# Side-chain replacements in a minibinder against a bacterial P-II protein

The target was a bacterial P-II family nitrogen regulator.

Target sequence: MKEIIAYIKPHKLSDVTLALQKVEGLRGISVSEVKGFGRREGQEHACKIDSLLDFAPYARIEIFCNDDLADKLISIVNEVAYTGIRGDGKIYVLNVQQAIKIGKGAINA

Starting binder sequence: GYVSRREREKILRILRYLMSLIEELGLTDPESRRLLRKGRRYIREVKREGMSESVAMIMKSLIADMVEILERAARAQ

Co-folded model of the target and the binder:
Amino acid sequence: MKEIIAYIKPHKLSDVTLALQKVEGLRGISVSEVKGFGRREGQEHACKIDSLLDFAPYARIEIFCNDDLADKLISIVNEVAYTGIRGDGKIYVLNVQQAIKIGKGAINA
Amino acid sequence: GYVSRREREKILRILRYLMSLIEELGLTDPESRRLLRKGRRYIREVKREGMSESVAMIMKSLIADMVEILERAARAQ
């Protein structure tokens, strides 16, 4: 099992989620809004645009999937979120060491 | 939640200004055209429904990309 975490531009989120929802075997995704803190070089008294961009946010997508689906999902996110403009984001891929369904009678094998 | 009236007006003013610069420079590459189309869509949505925090995040993201393409165009002259 893999965990995929993607940080993408908010204006690409609907494009990415629509593309992901078409993938067979995808059990679900979670989406959160991340208010990031990014800085552009500038004066402390600089324009309000620079102050606004210090709050450049990202959308965070999290997917848990079978190992054999991970490469397909990564490719979709990478291709669909891409703009070619600086700051397109990043994808992290992690191995899930253990997944446990909460419930009575769960037995350690 | 919704952003304050002051923040909403600031975002709209900046977005409209950057869109006008992109149009005056005649930038026609696919990404510039996509950014303009999305800008118009979200300005229309805000007029109809107000500016939620989620919409503000989207519009700030558009602003950041518009600044970048304008800076790139300025370097290319």

All structures and binding effects here were predicted rather than measured, and could be mistaken.

Round 1. L62K/I69M was predicted to make the binder inferior to the parent sequence, at this point the starting design. Both new helix 3 side chains kept the old partners, position 62 against target H11 and position 69 against target I85. However, binder E31 left target T83 and I85, and binder K38 lost its hydrogen bond to the target H11 backbone, suggesting that neighboring helix 2 had been disturbed.

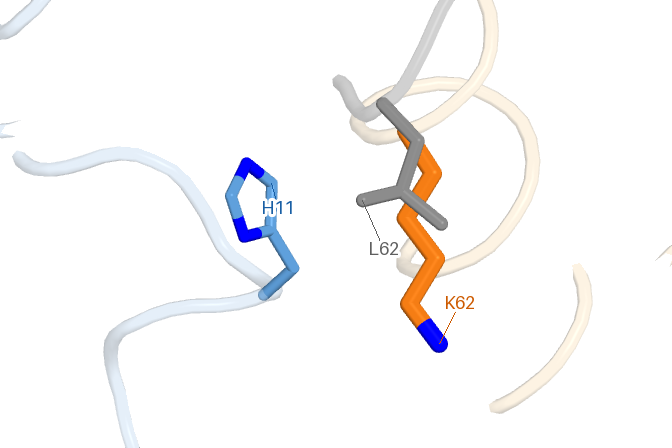
L62K beside target H11, with the old side chain gray, the new one orange and the target blue. Here and below, any dashes link polar atoms that lie close in one sampled model; the discussion ignores those that don't recur across predictions.

Round 2. V67M/E71Y appeared binding-neutral in the prediction. On helix 3, V67 had only grazed target I49 and L53, whereas methionine packed against L53. Tyrosine reached target H45 from a previously unengaged position. The added packing brought no clear benefit, and the parent stayed.

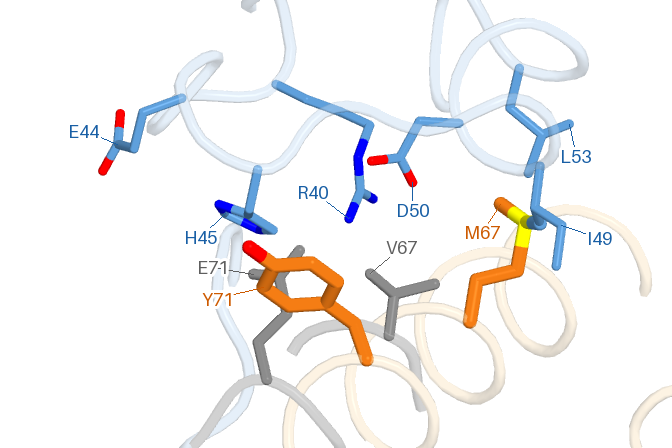
V67M/E71Y with target R40, E44, H45, I49, D50 and L53.

Round 3. E31P/K60I was predicted to be favorable for binding and became the parent sequence. Proline, in helix 2, gave up the glutamate's packing on target T83 and I85. On helix 3, K60 had merely brushed target L53, F55 and P57, while isoleucine settled against L52, L53 and P57. A nonpolar side chain plausibly suited this greasy patch better, although the replacements were never separated.

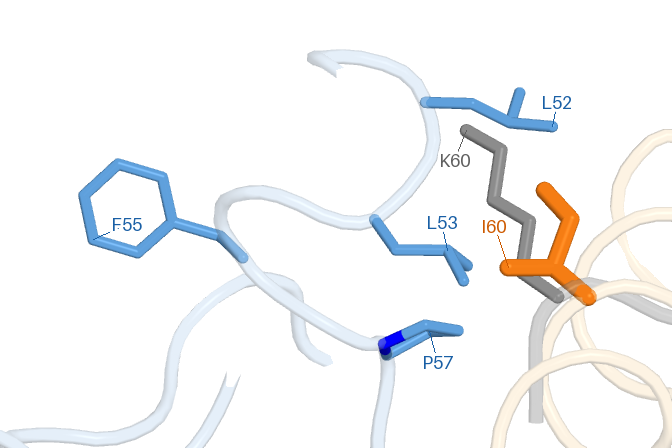
K60I with target L52, L53, F55 and P57.

Round 4. The computed binding call for R41S/S61F was a large loss. No reliable complex emerged. R41, on helix 2, had only skimmed target S14, but S61 had sat against target P10, where a phenyl ring may not have had room.

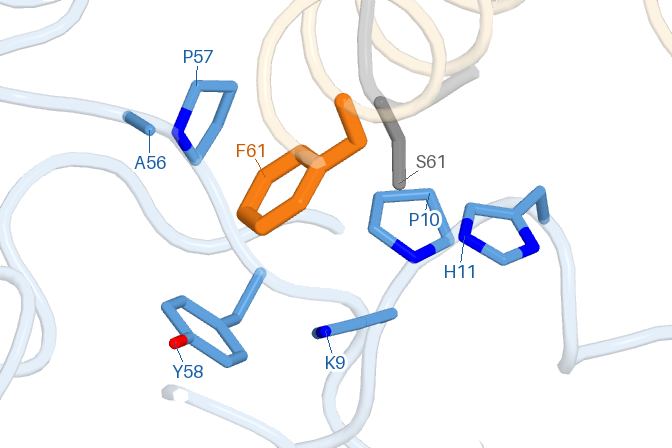
S61F with target K9, P10, H11, A56, P57 and Y58.

Round 5. I14P/V67N left the binder far inferior to the parent in predicted binding. Position 14 lost its slight touch on target L52, and position 67 its packing on target I49. Proline lacks the amide hydrogen needed in mid-helix and may have distorted helix 1, while asparagine was a poor chemical match for an isoleucine.

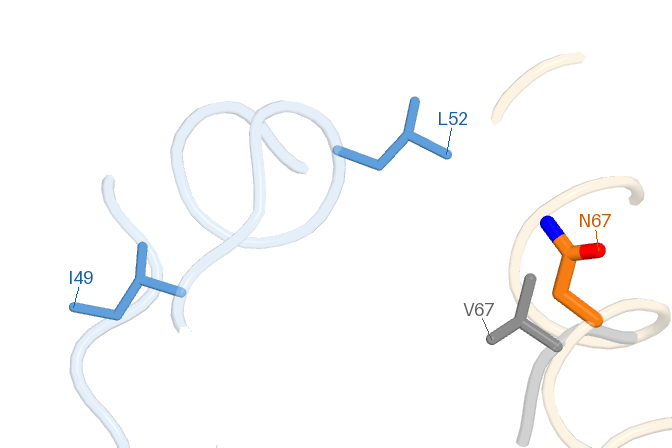
V67N with target I49 and L52.

Round 6. As modelled, I14L/R72F appeared neither to help nor to hinder binding. Leucine traded a glancing contact with target L52 for packing on target I49. Phenylalanine found no steady partner where the helix 3 arginine had grazed target G84. Neither was kept.

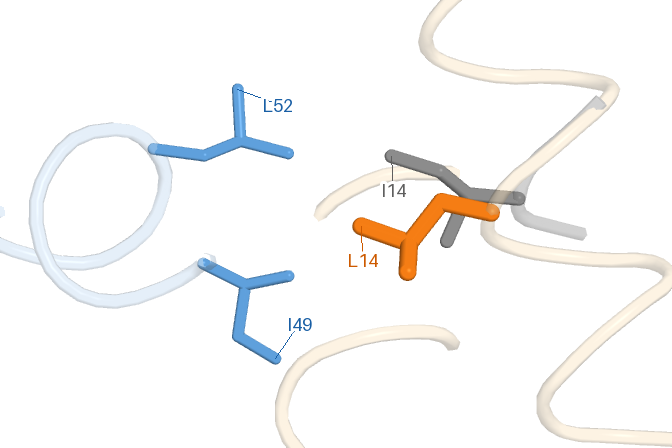
I14L with target I49 and L52.

Round 7. R41T/V67I was predicted to be neutral for binding, so the parent stayed. Threonine dropped the faint contact with target S14, and isoleucine packed on target I49 as valine had. The apparent dispensability of R41 pointed toward S61F as the problem in round 4.

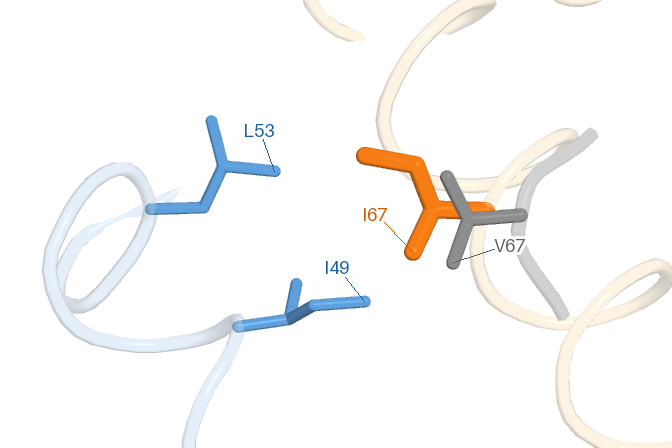
V67I with target I49 and L53.

Round 8. For I58N/A64V, the computed binding call was a loss. On helix 3, asparagine still lay against target P10 and H11, and valine reached target A56 where alanine had skimmed target L53. Binder L35 and M57 also gained packing. Burying a polar amide in place of I58 may have cost more than these additions returned.

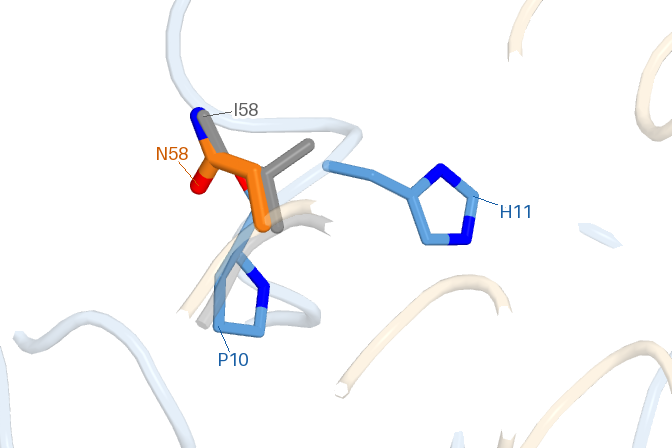
I58N with target P10 and H11.

Round 9. M59A/I69V was expected to make the binder inferior to the parent. Position 59, on helix 3, had no steady target contact either way, and valine still met target I85. Binder P31 and L35 gained packing on that same residue, while binder M57 left target E33. These mixed changes did not clearly explain the decline.

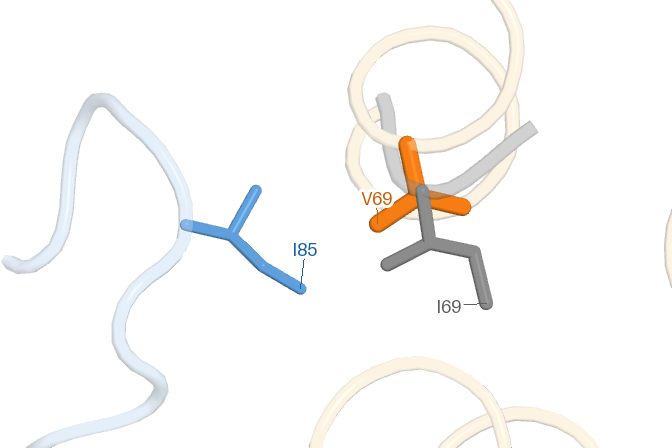
I69V with target I85.

Round 10. L35K/A64L appeared to disfavor binding strongly, with no dependable complex predicted. L35, on helix 2, had lightly touched target H11 and I85, and A64 had been just within reach of target L53. A charge in the first site or leucine's shape in the second could have been responsible.

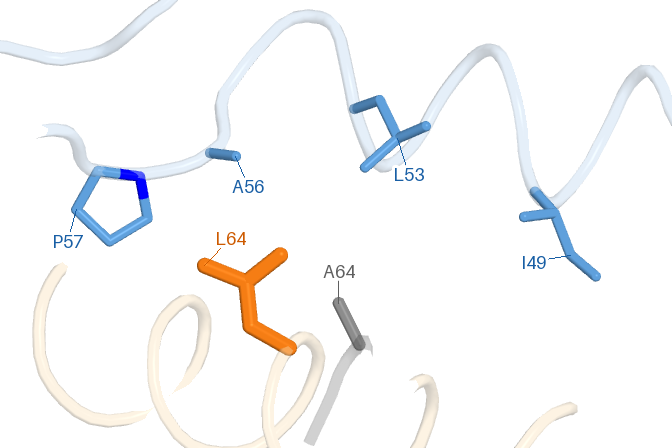
A64L with target I49, L53, A56 and P57.

Round 11. K10E/S54T was neutral for predicted binding and was not kept. Glutamate brought a previously unengaged helix 1 position into marginal contact with target K48. On helix 3, threonine preserved the serine's hydrogen bond to target E33, consistent with either hydroxyl serving there.

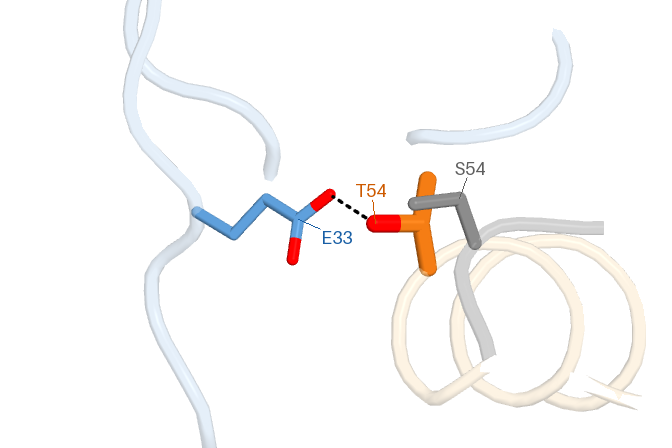
S54T with target E33.

Round 12. The predicted call for L62S/D65L was a large loss of binding. The model could not place the binder with confidence. L62 had packed on target H11, while D65, also on helix 3, had formed a salt bridge to target K9, a hydrogen bond to H11 and packing against K9 and I85. Leucine could supply neither polar interaction, and serine offered little nonpolar surface.

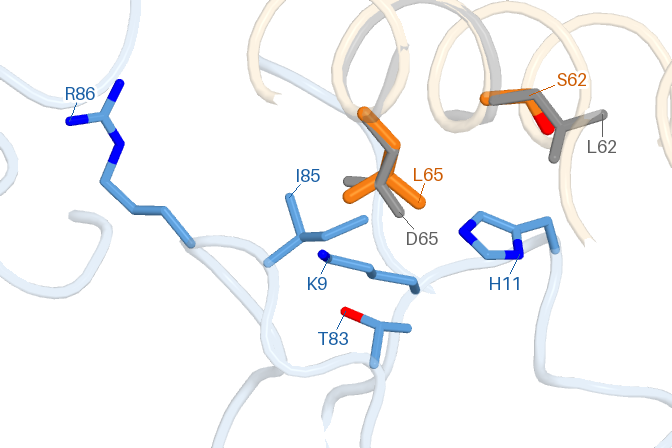
L62S/D65L laid onto the parent's pose, with target K9, H11, T83, I85 and R86.

Round 13. I14M/S61R made the binder far inferior to the parent in modelled binding. Again no trustworthy pose was found. I14 had been marginal at target L52 and had tolerated leucine, so the likelier cause was a long, charged arginine crowding target P10.

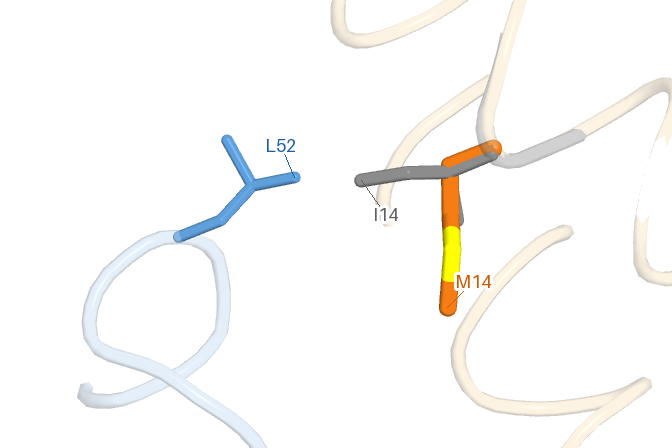
I14M laid onto the parent's pose, with target L52.

Round 14. I14A/A64I appeared to favor binding in the prediction and became the parent sequence. Alanine gave up the slight contact with target L52, while isoleucine turned a faint touch on target L53 into packing on L53 and A56. Binder S61 gained a hydrogen bond to the target H11 backbone, though binder E68 lost its salt bridge to target R86. Isoleucine probably filled a nonpolar gap. Valine and leucine had accompanied losses here, but each with a different second replacement, so the three could not be compared directly.

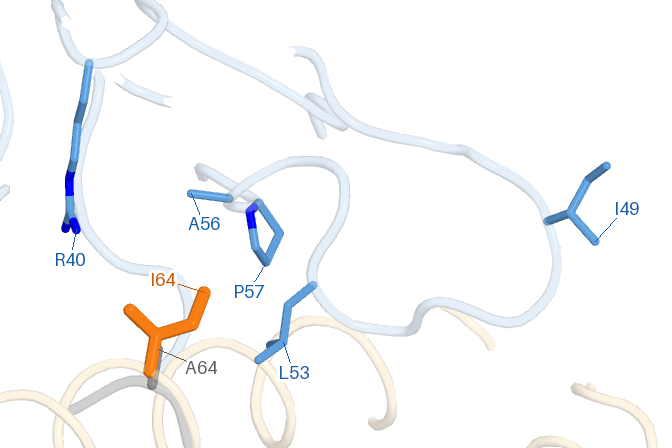
A64I with target R40, I49, L53, A56 and P57.

Round 15. L35Q/L62F was predicted to be strongly unfavorable for binding. Glutamine lost the light contacts with target H11 and I85, and phenylalanine only grazed H11 where leucine had packed. Binder K38 lost both its hydrogen bond to the H11 backbone and its salt bridge to target D15. New helix 1 contacts with target K48, L53 and D54 suggested that the binder had shifted, without making up the loss.

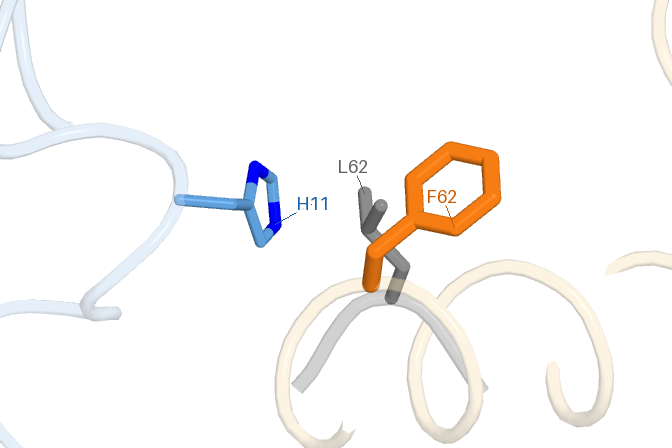
L62F with target H11.

Round 16. The modelled binding call for K10R/S61V was a large loss, with no credible pose. K10 had by now packed on target L52, and arginine was a conservative substitute. Valine, however, removed the hydroxyl of S61 and added branching beside target P10 and H11. Even modest extra bulk seemed poorly tolerated there.

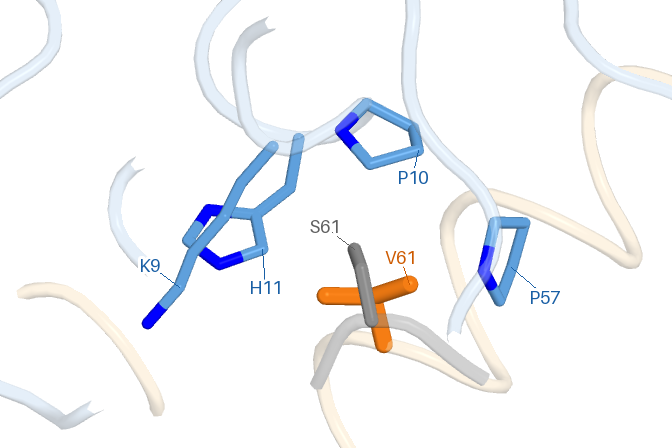
S61V with target K9, P10, H11 and P57.

Round 17. P31D/L35I was expected to leave the binder inferior to the parent. Proline had brushed target T83 and I85, whereas aspartate brushed only T83. Isoleucine lost the leucine's light contacts with target H11 and I85. Helix 2 may have covered I85 less well, though the contacts involved were slight.

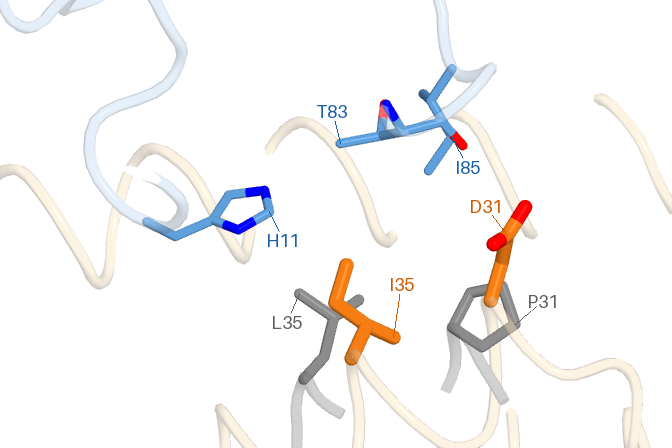
P31D/L35I with target H11, T83 and I85.

Round 18. E7D/M57T appeared binding-neutral when modelled and was not kept. The shorter aspartate lost helix 1 packing on target L52. Threonine, on helix 3, retained target P57 and exchanged target E33 for P10. Binder E68 regained its salt bridge to target R86, while binder S61 swapped its hydrogen bond to target H11 for packing, so the changes may have cancelled.

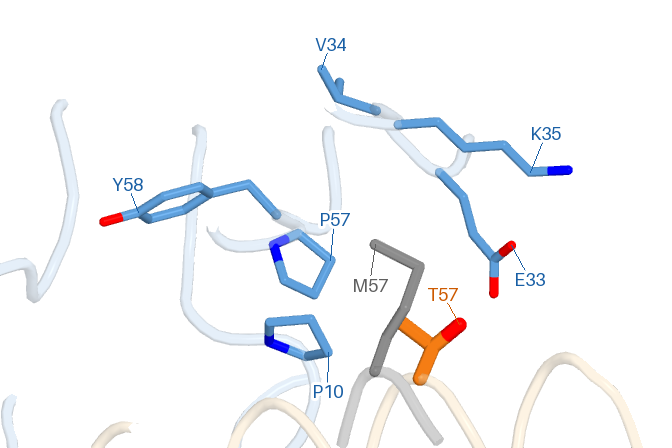
M57T with target P10, E33, V34, K35, P57 and Y58.

Round 19. Y17F/R34E was predicted to be favorable for binding and was carried forward. Position 17, on helix 1, had no steady target contact before or after. On helix 2, R34 had placed a positive charge near target K12, and glutamate turned that repulsion into a salt bridge, although it lay near the negative target D15. Binder P31 also packed on target I85. The charge reversal was the likelier contributor, but it was not tested alone.

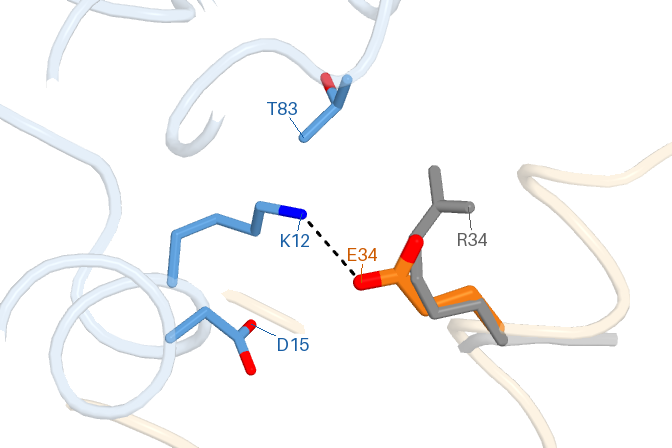
R34E with target K12, D15 and T83.

The best design combined E31P/K60I, I14A/A64I and Y17F/R34E. It had a confidently modelled interface and was predicted to bind far better than the start.

Final binder sequence: GYVSRREREKILRALRFLMSLIEELGLTDPPSRELLRKGRRYIREVKREGMSESVAMIMISLIIDMVEILERAARAQ

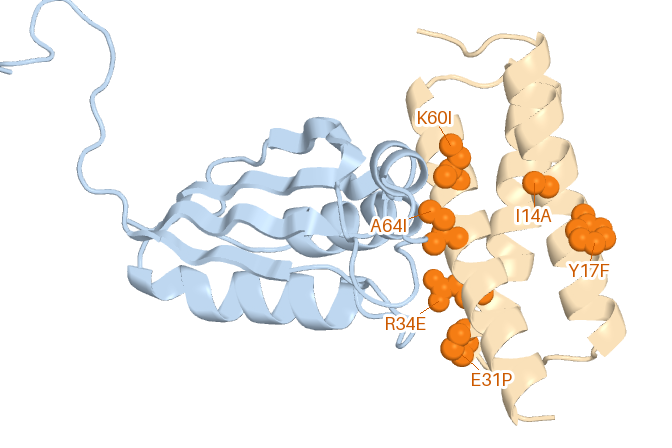
The whole final complex, with the target pale blue, the binder pale orange and side chains that differ from the start as orange spheres.

The predictions favored a binder whose helix 3 carried most of the interface. Around target P10 and H11, they favored nonpolar I58 and L62 flanking a small S61, with the D65 carboxylate engaging target K9 and H11. Isoleucines at binder positions 60 and 64 suited the nonpolar stretch around target L53, A56 and P57, while binder I69, E68 and P31 covered target I85. Serine or threonine served at position 54, opposite target E33. On helix 2, the preferred charges complemented the target's, with E34 facing K12 and K38 facing D15.

Because replacements came in pairs, individual preferences remained inferences. The predictions argued against larger side chains at binder position 61, proline within helix 1, asparagine at 58 or 67, loss of the D65 carboxylate, and the tested departures from L35, L62 and I69. Extra peripheral packing offered little predicted benefit, especially when contacts around target H11 were lost.